Client: Which surface does this nanobody cover on its target, a DUF4440 domain-containing protein from Nocardia?

Target: MFSHDDSAVRAFILRYDANMKAGDFAALPSYFDDQLLVVTPNTARCVGRAEFLAAAEKRAGAMAWAVPRTEFAEQTVTDFGGQYWMVAARWTLSLSRSGETLDLRSDLLVRRADDGLRICAYLTRQDIGEYERATAAP

Starting nanobody: EVQLVESGGGVVQPGRSLRLSCAASGFNIKNFASHWVRQAPGKGLEWIGNIMPNGHQFYNPSLKSLVTISRDDSTNTLYLQMNSLRAEDTAIYYCARGDFFSFEFEYWGKGTLVTVSS

In silico complex, binder last:
């Protein structure tokens, strides 16, 4: 059952996806805390927002060789007491050059801040190395 | 409205260099990924490379030593420098504004024809 706050969190993530789809890199920092926890299957690190976004931007640039197409597929919101929400999000990534399709599954921890919502943790189910190998040029 | 206009194409002899320009309007080119692609006669689109907002550049490995992409934020212009041109570089060259995760670029220029012939 959705609360009123769950709907706001869903809308926040949909706006984040829309800005990513538009490629508006200037809009992306406002979605994140100054620092966030980034978790992959093999690592967990607390990183600065600027470092996180620069790495994501670098991966997106490198991925262009694979001729990617992304579709936002679904999200599930779990409320942790009205101050934090876990958003289980899934995108489908189609790589036209190889014909491969990947599920990109991330859990985003969203927190209530004074001026809105912020992503404070980003947990991905893909090993970054495996993801990079799947999207790399030959 | 968002527009991209390529220029600088023409007939050039093999071995020579050529710089293409892409004038952007309706947005700040520094805030978006910018790409060069080309289409040779009878072939599909070939991605040449890009430049990201943070200045990082990525290139098609088969073209990496022959091309350089740059951006002048003050004139809102993207450039493609091509060196040691070969007959197989004959193509229509396009600039495009990409989204974060998609090759299907939302905005394209009309293209500029480069013909490499002796």
């Amino acid at each position: 059952m959705f609360s009123h706050d769950d709907s706001a969190v869903r809308a926040f993530i949909l706006r984040y996806d829309a800005n990513m789809k538009a490629g508006d890199f200037a809009a992306l920092p406002s979605y994140f805390d100054d620092q966030l926890l980034v978790v992959t299957p093999n690592t967990a690190r607390c990183v600065g927002r600027a470092e996180f976004l620069a790495a994501a931007e670098k991966r997106a640039g490198a991925m262009a060789w694979a001729v990617p197409r992304t579709e936002f597929a679904e999200q599930t919101v779990t409320d942790f007491g009205g101050q934090y929400w876990m958003v289980a999000a899934r995108w489908t990534l189609s790589l036209s050059r190889s014909g491969e399709t990947l599920d990109l599954r991330s859990d985003l921890l969203v927190r209530r801040a004074d001026d809105g919502l912020r992503i404070c943790a980003y947990l991905t189910r893909q090993d970054i190395g495996e993801y990079e190998r799947a999207t790399a040029a030959p | 409205e968002v527009q991209l206009v390529e220029s600088g194409g023409g007939v050039v002899q093999p071995g020579r260099s050529l710089r293409l320009s892409c004038a952007a309007s309706g947005f700040n080119i520094k805030n978006f990924a910018s790409h060069w692609v080309r289409q040779a006669p009878g072939k599909g689109l070939e991605w040449i490379g890009n430049i990201m907002p943070n200045g990082h550049q990525f290139y098609n490995p088969s073209l990496k030593s022959l091309v350089t992409i740059s951006r002048d934020d003050s004139t809102n212009t993207l450039y493609l420098q091509m060196n040691s041109l070969r007959a197989e570089d004959t193509a229509i060259y396009y600039c495009a504004r990409g989204d974060f995760f998609s090759f299907e670029f939302e905005y394209w220029g009309k293209g500029t024809l480069v013909t490499v012939s002796s």

Consultant: A largely helical patch, around target residues 20–28 and 56–70. Numbering runs sequentially along each chain, without an antibody scheme. All structures and outcomes here are computed predictions, not measurements. Each round is compared with the incumbent, the best design so far.

Client: The binder's Phe32, in CDR1, rests against target Ala22, Gly23 and Asp24. What does F32L do?

Consultant: Predicted affinity falls, and the start remains the incumbent. No reliable pose emerges, but leucine may cover this patch less well than a flat ring.

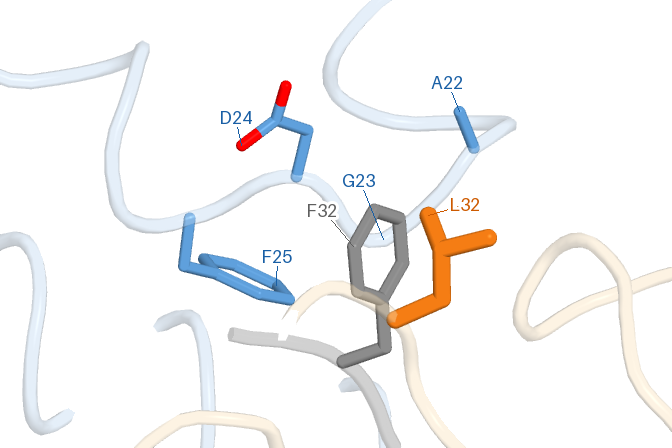
F32L beside target Ala22, Gly23 and Asp24, with the old side chain gray, the new one orange and target residues blue. Each close-up shows one of several predicted models, with close polar atoms joined by dashes; the text counts only contacts that most of the models share.

Client: And F103W? In CDR3, Phe103 touches target Val67 and Pro68, making a backbone-to-backbone hydrogen bond with the latter.

Consultant: A predicted gain, so this becomes the incumbent. Trp103 keeps that bond and reaches target Ala64, hydrogen-bonding to its backbone, while binder Ser102 and Glu104 also engage Pro68. The indole probably helps by offering more surface and an NH donor.

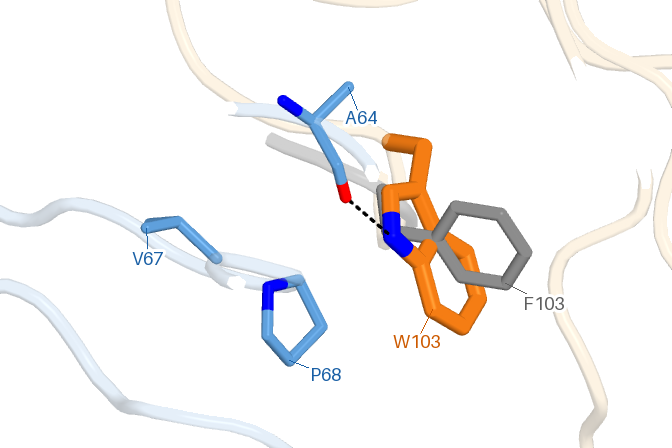
F103W with target Ala64, Val67 and Pro68.

Client: What about N31D+M52L+S102N? Asn31 bonds to target Phe25's backbone; Met52, in CDR2, meets target Phe25, Glu57, Ala60 and Gly61; Ser102 contacts target Pro68 and Arg69.

Consultant: Predicted binding is greatly reduced. The variant cannot be placed with confidence, and no single substitution can be blamed.

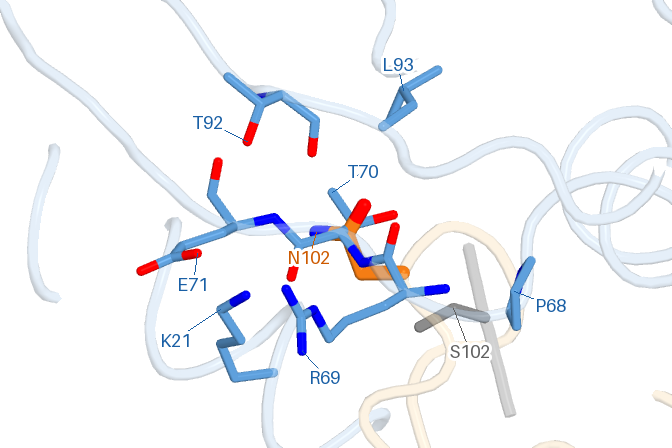
S102N, overlaid on the earlier pose, near target Pro68, Arg69 and Thr70.

Client: How does P53N+G98K+E104Q fare? Pro53 sits against target Phe25 and Glu57, Gly98 grazes target Ala22 and Gly23, and Glu104 bonds to target Pro68's backbone.

Consultant: Predicted affinity decreases sharply. The pose is uncertain, and the three effects cannot be separated.

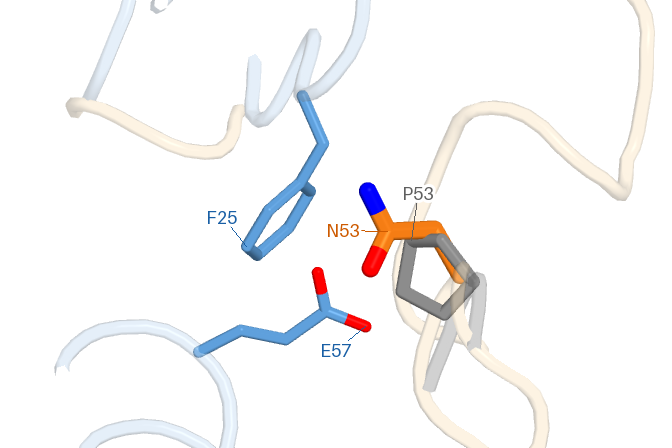
P53N, overlaid on the earlier pose, with target Phe25 and Glu57.

Client: F32W enlarges the ring lying on target Ala22, Gly23 and Asp24. What follows?

Consultant: This is expected to be a much weaker binder, with no dependable pose. Since leucine also loses, shape seems to matter beyond hydrophobicity, and indole may be too bulky.

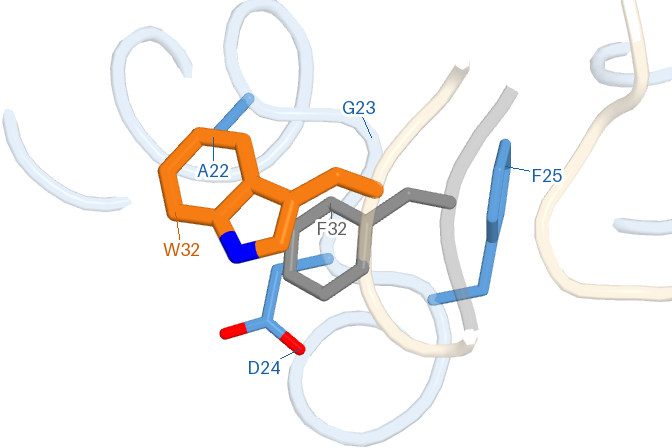
F32W next to target Ala22, Gly23 and Asp24.

Client: And P53R, replacing the CDR2 proline against target Phe25 and Glu57?

Consultant: A large predicted loss, leaving the placement unresolved. Arginine could in principle pair with that glutamate, but proline's compactness and backbone restraint may matter more.

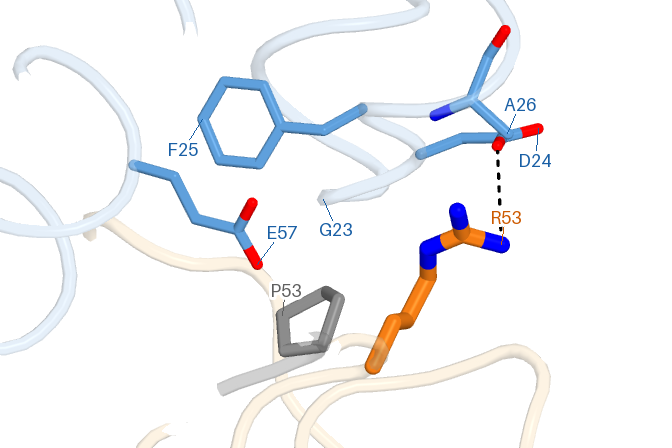
P53R near target Phe25 and Glu57.

Client: Phe58, also in CDR2, lies over target Lys58, Gly61 and Ala62. What of F58L?

Consultant: Predicted affinity falls steeply, and no trustworthy pose results. Glycine and alanine leave a flat stretch of helix, which probably suits a ring better than a branched chain.

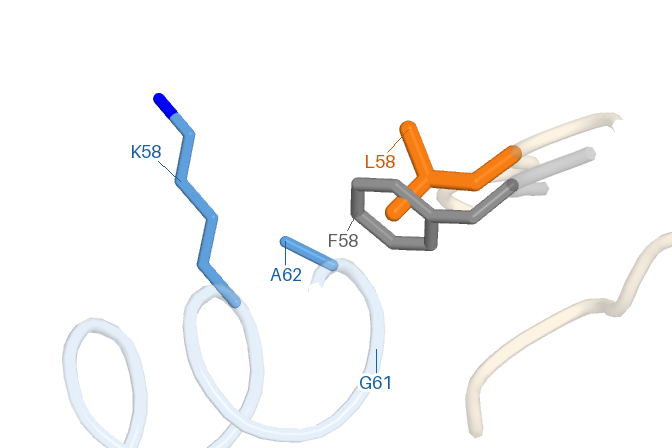
F58L facing target Lys58, Gly61 and Ala62.

Client: W103P replaces the tryptophan hydrogen-bonded to target Ala64 and Pro68. How does it compare?

Consultant: Predicted binding is strongly reduced. The geometry is uncertain, but proline lacks both the indole and a backbone NH, so it likely sacrifices packing and hydrogen bonding together.

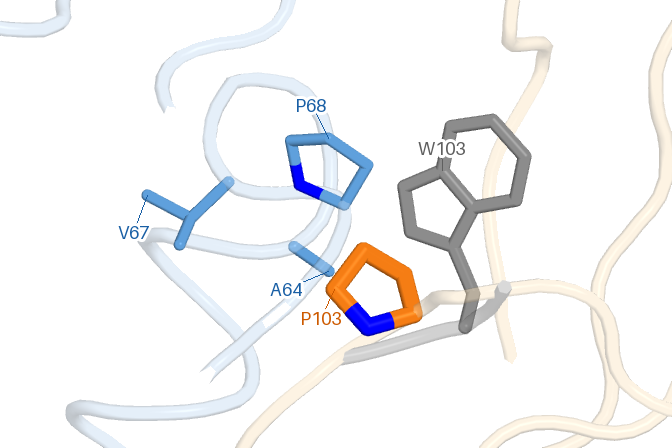
W103P with target Ala64, Val67 and Pro68.

Client: What happens with M52K, where methionine nestles among target Phe25, Glu57, Ala60 and Gly61?

Consultant: Predicted affinity decreases greatly, without a credible pose. Burying a charge here may cost more than the nearby glutamate repays.

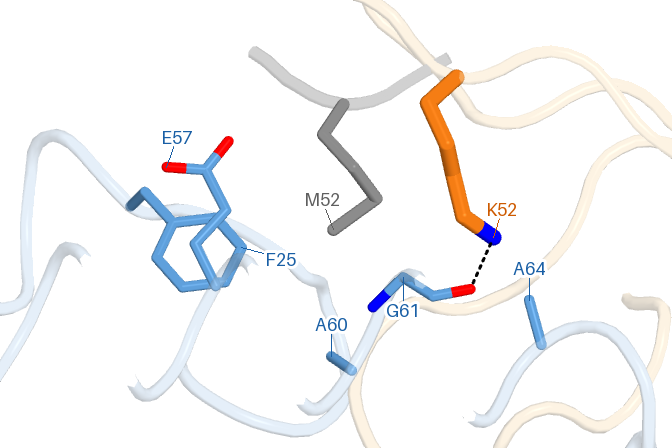
M52K among target Phe25, Glu57, Ala60 and Gly61.

Client: And F32Q+M52Q+P53H? Phe32 covers target residues 22–24, while Met52 and Pro53 share target Phe25 and Glu57.

Consultant: The variant is expected to be a far weaker binder. It has no settled placement; making three packing residues polar plausibly hurts, though their shares are unknown.

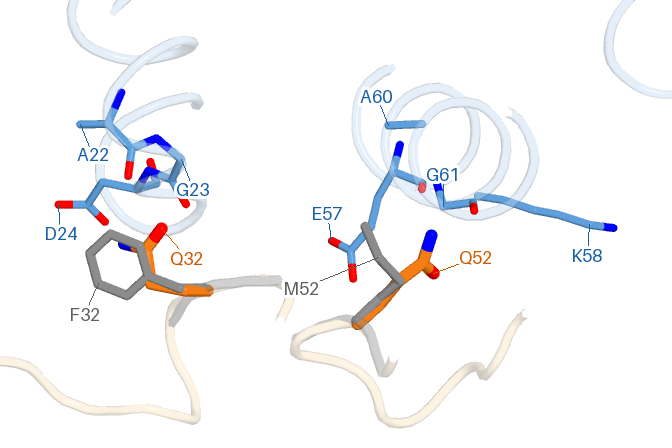
M52Q and F32Q, overlaid on the earlier pose, near target Gly23, Asp24, Glu57 and Gly61.

Client: Ser102 hydrogen-bonds to target Pro68's backbone and touches target Arg69. What does S102Y give?

Consultant: A large predicted loss, so the F103W design is still the incumbent. With no reliable pose, crowding by the ring is only a possible explanation.

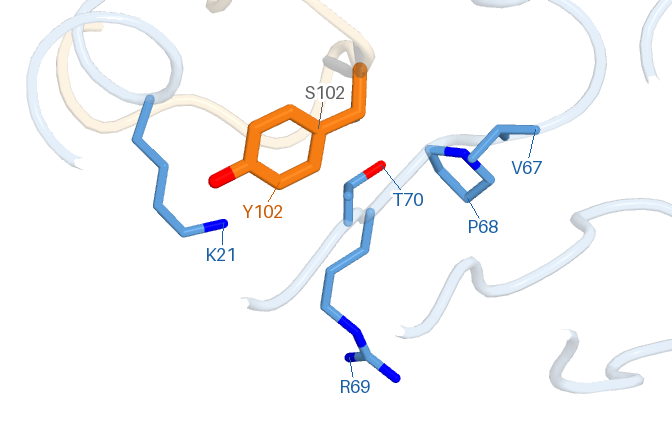
S102Y beside target Pro68, Arg69 and Thr70.

Client: What about F32Y+N54S+F58W? Phe32 covers target residues 22–24, Asn54 in CDR2 hydrogen-bonds to target Glu57, and Phe58 meets target Lys58, Gly61 and Ala62.

Consultant: Predicted affinity rises sharply, and all three substitutions join the incumbent. Tyr32 touches target Gly23 and Asp24, Ser54 keeps the Glu57 bonds, and Trp58 covers target Gly61 and Ala62. Binder His56 reaches target Lys58 and Trp103 adds target Val67, while binder Ser102 and Glu104 lose some contacts. A broader ring on the helix may help, but no substitution is isolated.

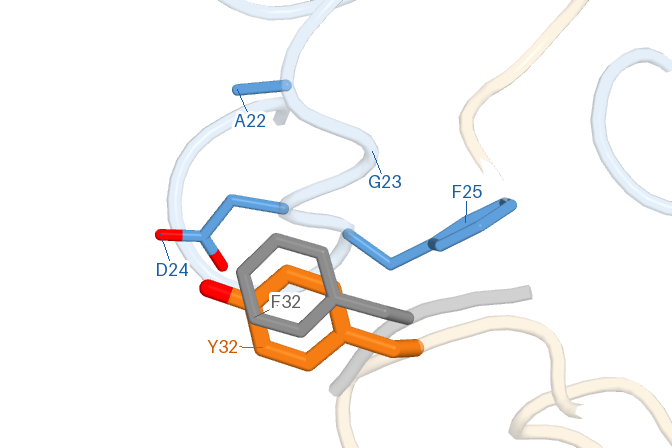
F32Y with target Ala22, Gly23 and Asp24.

Client: Asp99, in CDR3, leans on target Lys21. How does D99A do?

Consultant: Predicted binding is improved, and the substitution is carried forward. Ala99 still touches Lys21, while binder Glu104 loses a salt bridge to target Arg69. The contacts do not explain the gain; perhaps a small neutral residue is cheaper to bury.

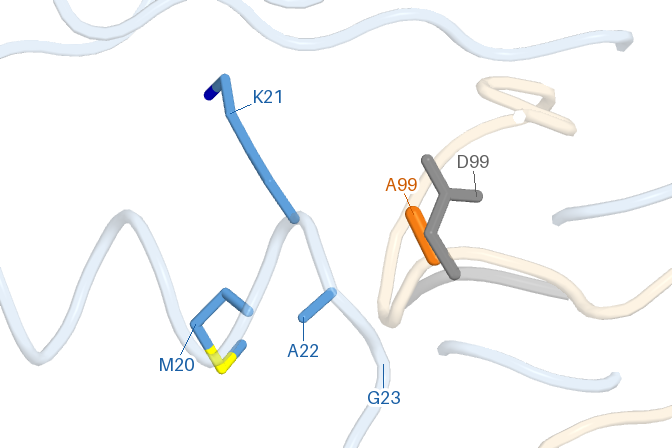
D99A near target Met20, Lys21 and Ala22.

Client: And A99W, at that same contact with target Lys21?

Consultant: Predicted affinity decreases. Trp99 retains the contact, but binder Phe100 loses its backbone bond to target Met20 and its packing against Met20 and Leu28. The added bulk seems to displace its neighbor.

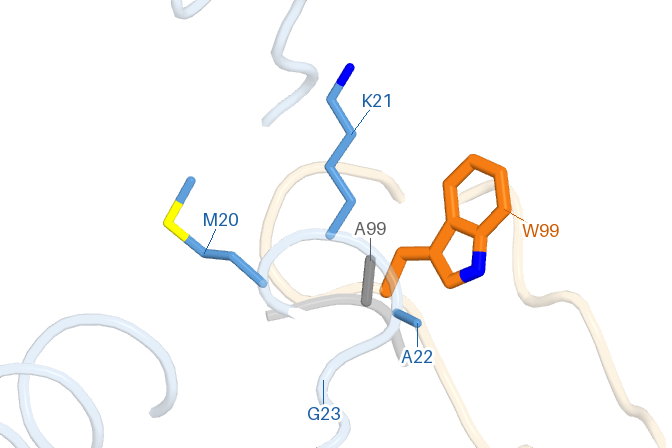
A99W near target Met20, Lys21 and Ala22.

Client: How about P53M+W58L+W103I? Pro53 meets target Phe25 and Glu57; Trp58 covers target Lys58, Gly61 and Ala62; Trp103 contacts target Ala64, Val67 and Pro68.

Consultant: A large predicted loss, with no convincing pose. It echoes earlier losses at all three positions without singling one out.

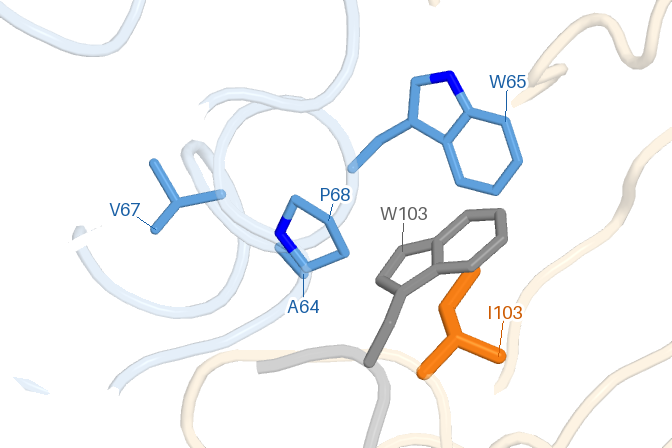
W103I with target Ala64, Val67 and Pro68.

Client: Phe101, in CDR3, sits among target Met20, Met63 and Thr70. What does F101H change?

Consultant: Predicted binding is reduced. His101 keeps only Thr70, and other contacts shift, with binder Glu104 regaining its salt bridge. The two methionines probably favor a nonpolar ring over a polar imidazole.

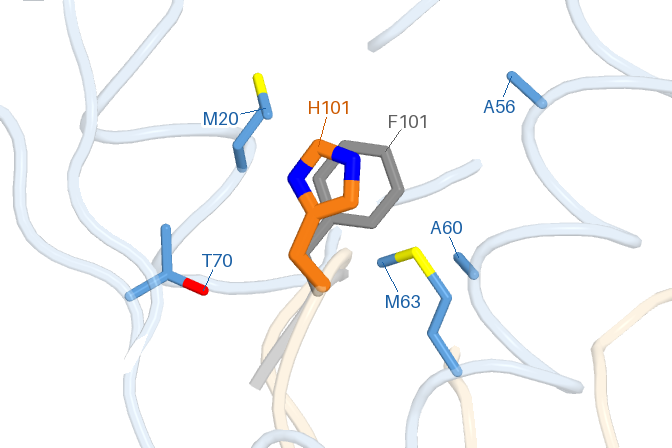
F101H among target Met20, Met63 and Thr70.

Client: And Y32N, where tyrosine lies on target Gly23 and Asp24?

Consultant: Predicted affinity falls a long way. Asn32 hydrogen-bonds to the backbone of target Ala22 and Gly23, yet those bonds apparently cannot replace the ring's packing.

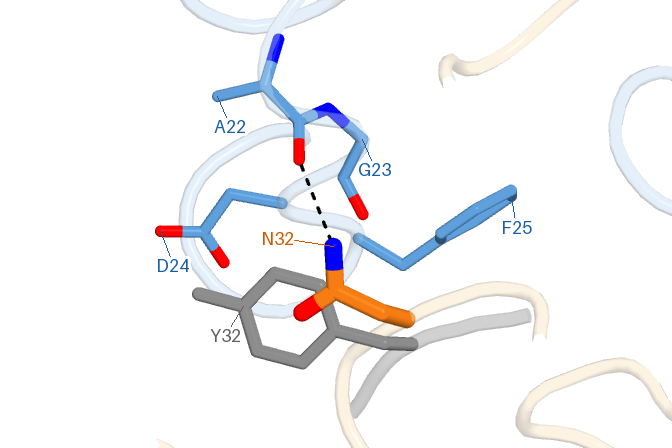
Y32N beside target Ala22, Gly23 and Asp24.

Client: Which design ranks best overall?

Consultant: The one carrying F32Y+N54S+F58W+D99A+F103W. It is expected to be a much stronger binder than the start, and its interface is modelled with confidence.

Its sequence: EVQLVESGGGVVQPGRSLRLSCAASGFNIKNYASHWVRQAPGKGLEWIGNIMPSGHQWYNPSLKSLVTISRDDSTNTLYLQMNSLRAEDTAIYYCARGAFFSWEFEYWGKGTLVTVSS

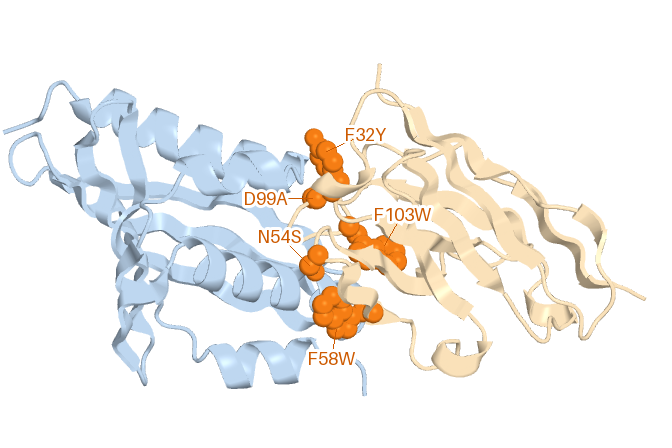
The final complex, with the target pale blue, the binder pale orange and side chains differing from the start as orange spheres.

Client: So what does this target want from a binder?

Consultant: The predictions favor rings fitted to each site: tyrosine or phenylalanine at binder position 32 over target Gly23 and Asp24, an aromatic at 58 over target Gly61 and Ala62, phenylalanine at 101 against the target's methionines, and tryptophan at 103 bonding to target Ala64. Binder Met52, Pro53 and Phe100 pack around target Phe25, although Phe100 is never varied. Small residues complete the favored design: Ala99, Ser102, and Ser54 bonding to target Glu57.

The predictions disfavor positive charge at 52 or 53, bulky rings at 99 or 102, tryptophan at 32, and trading the interface aromatics for aliphatic or small polar residues, even when new hydrogen bonds appear.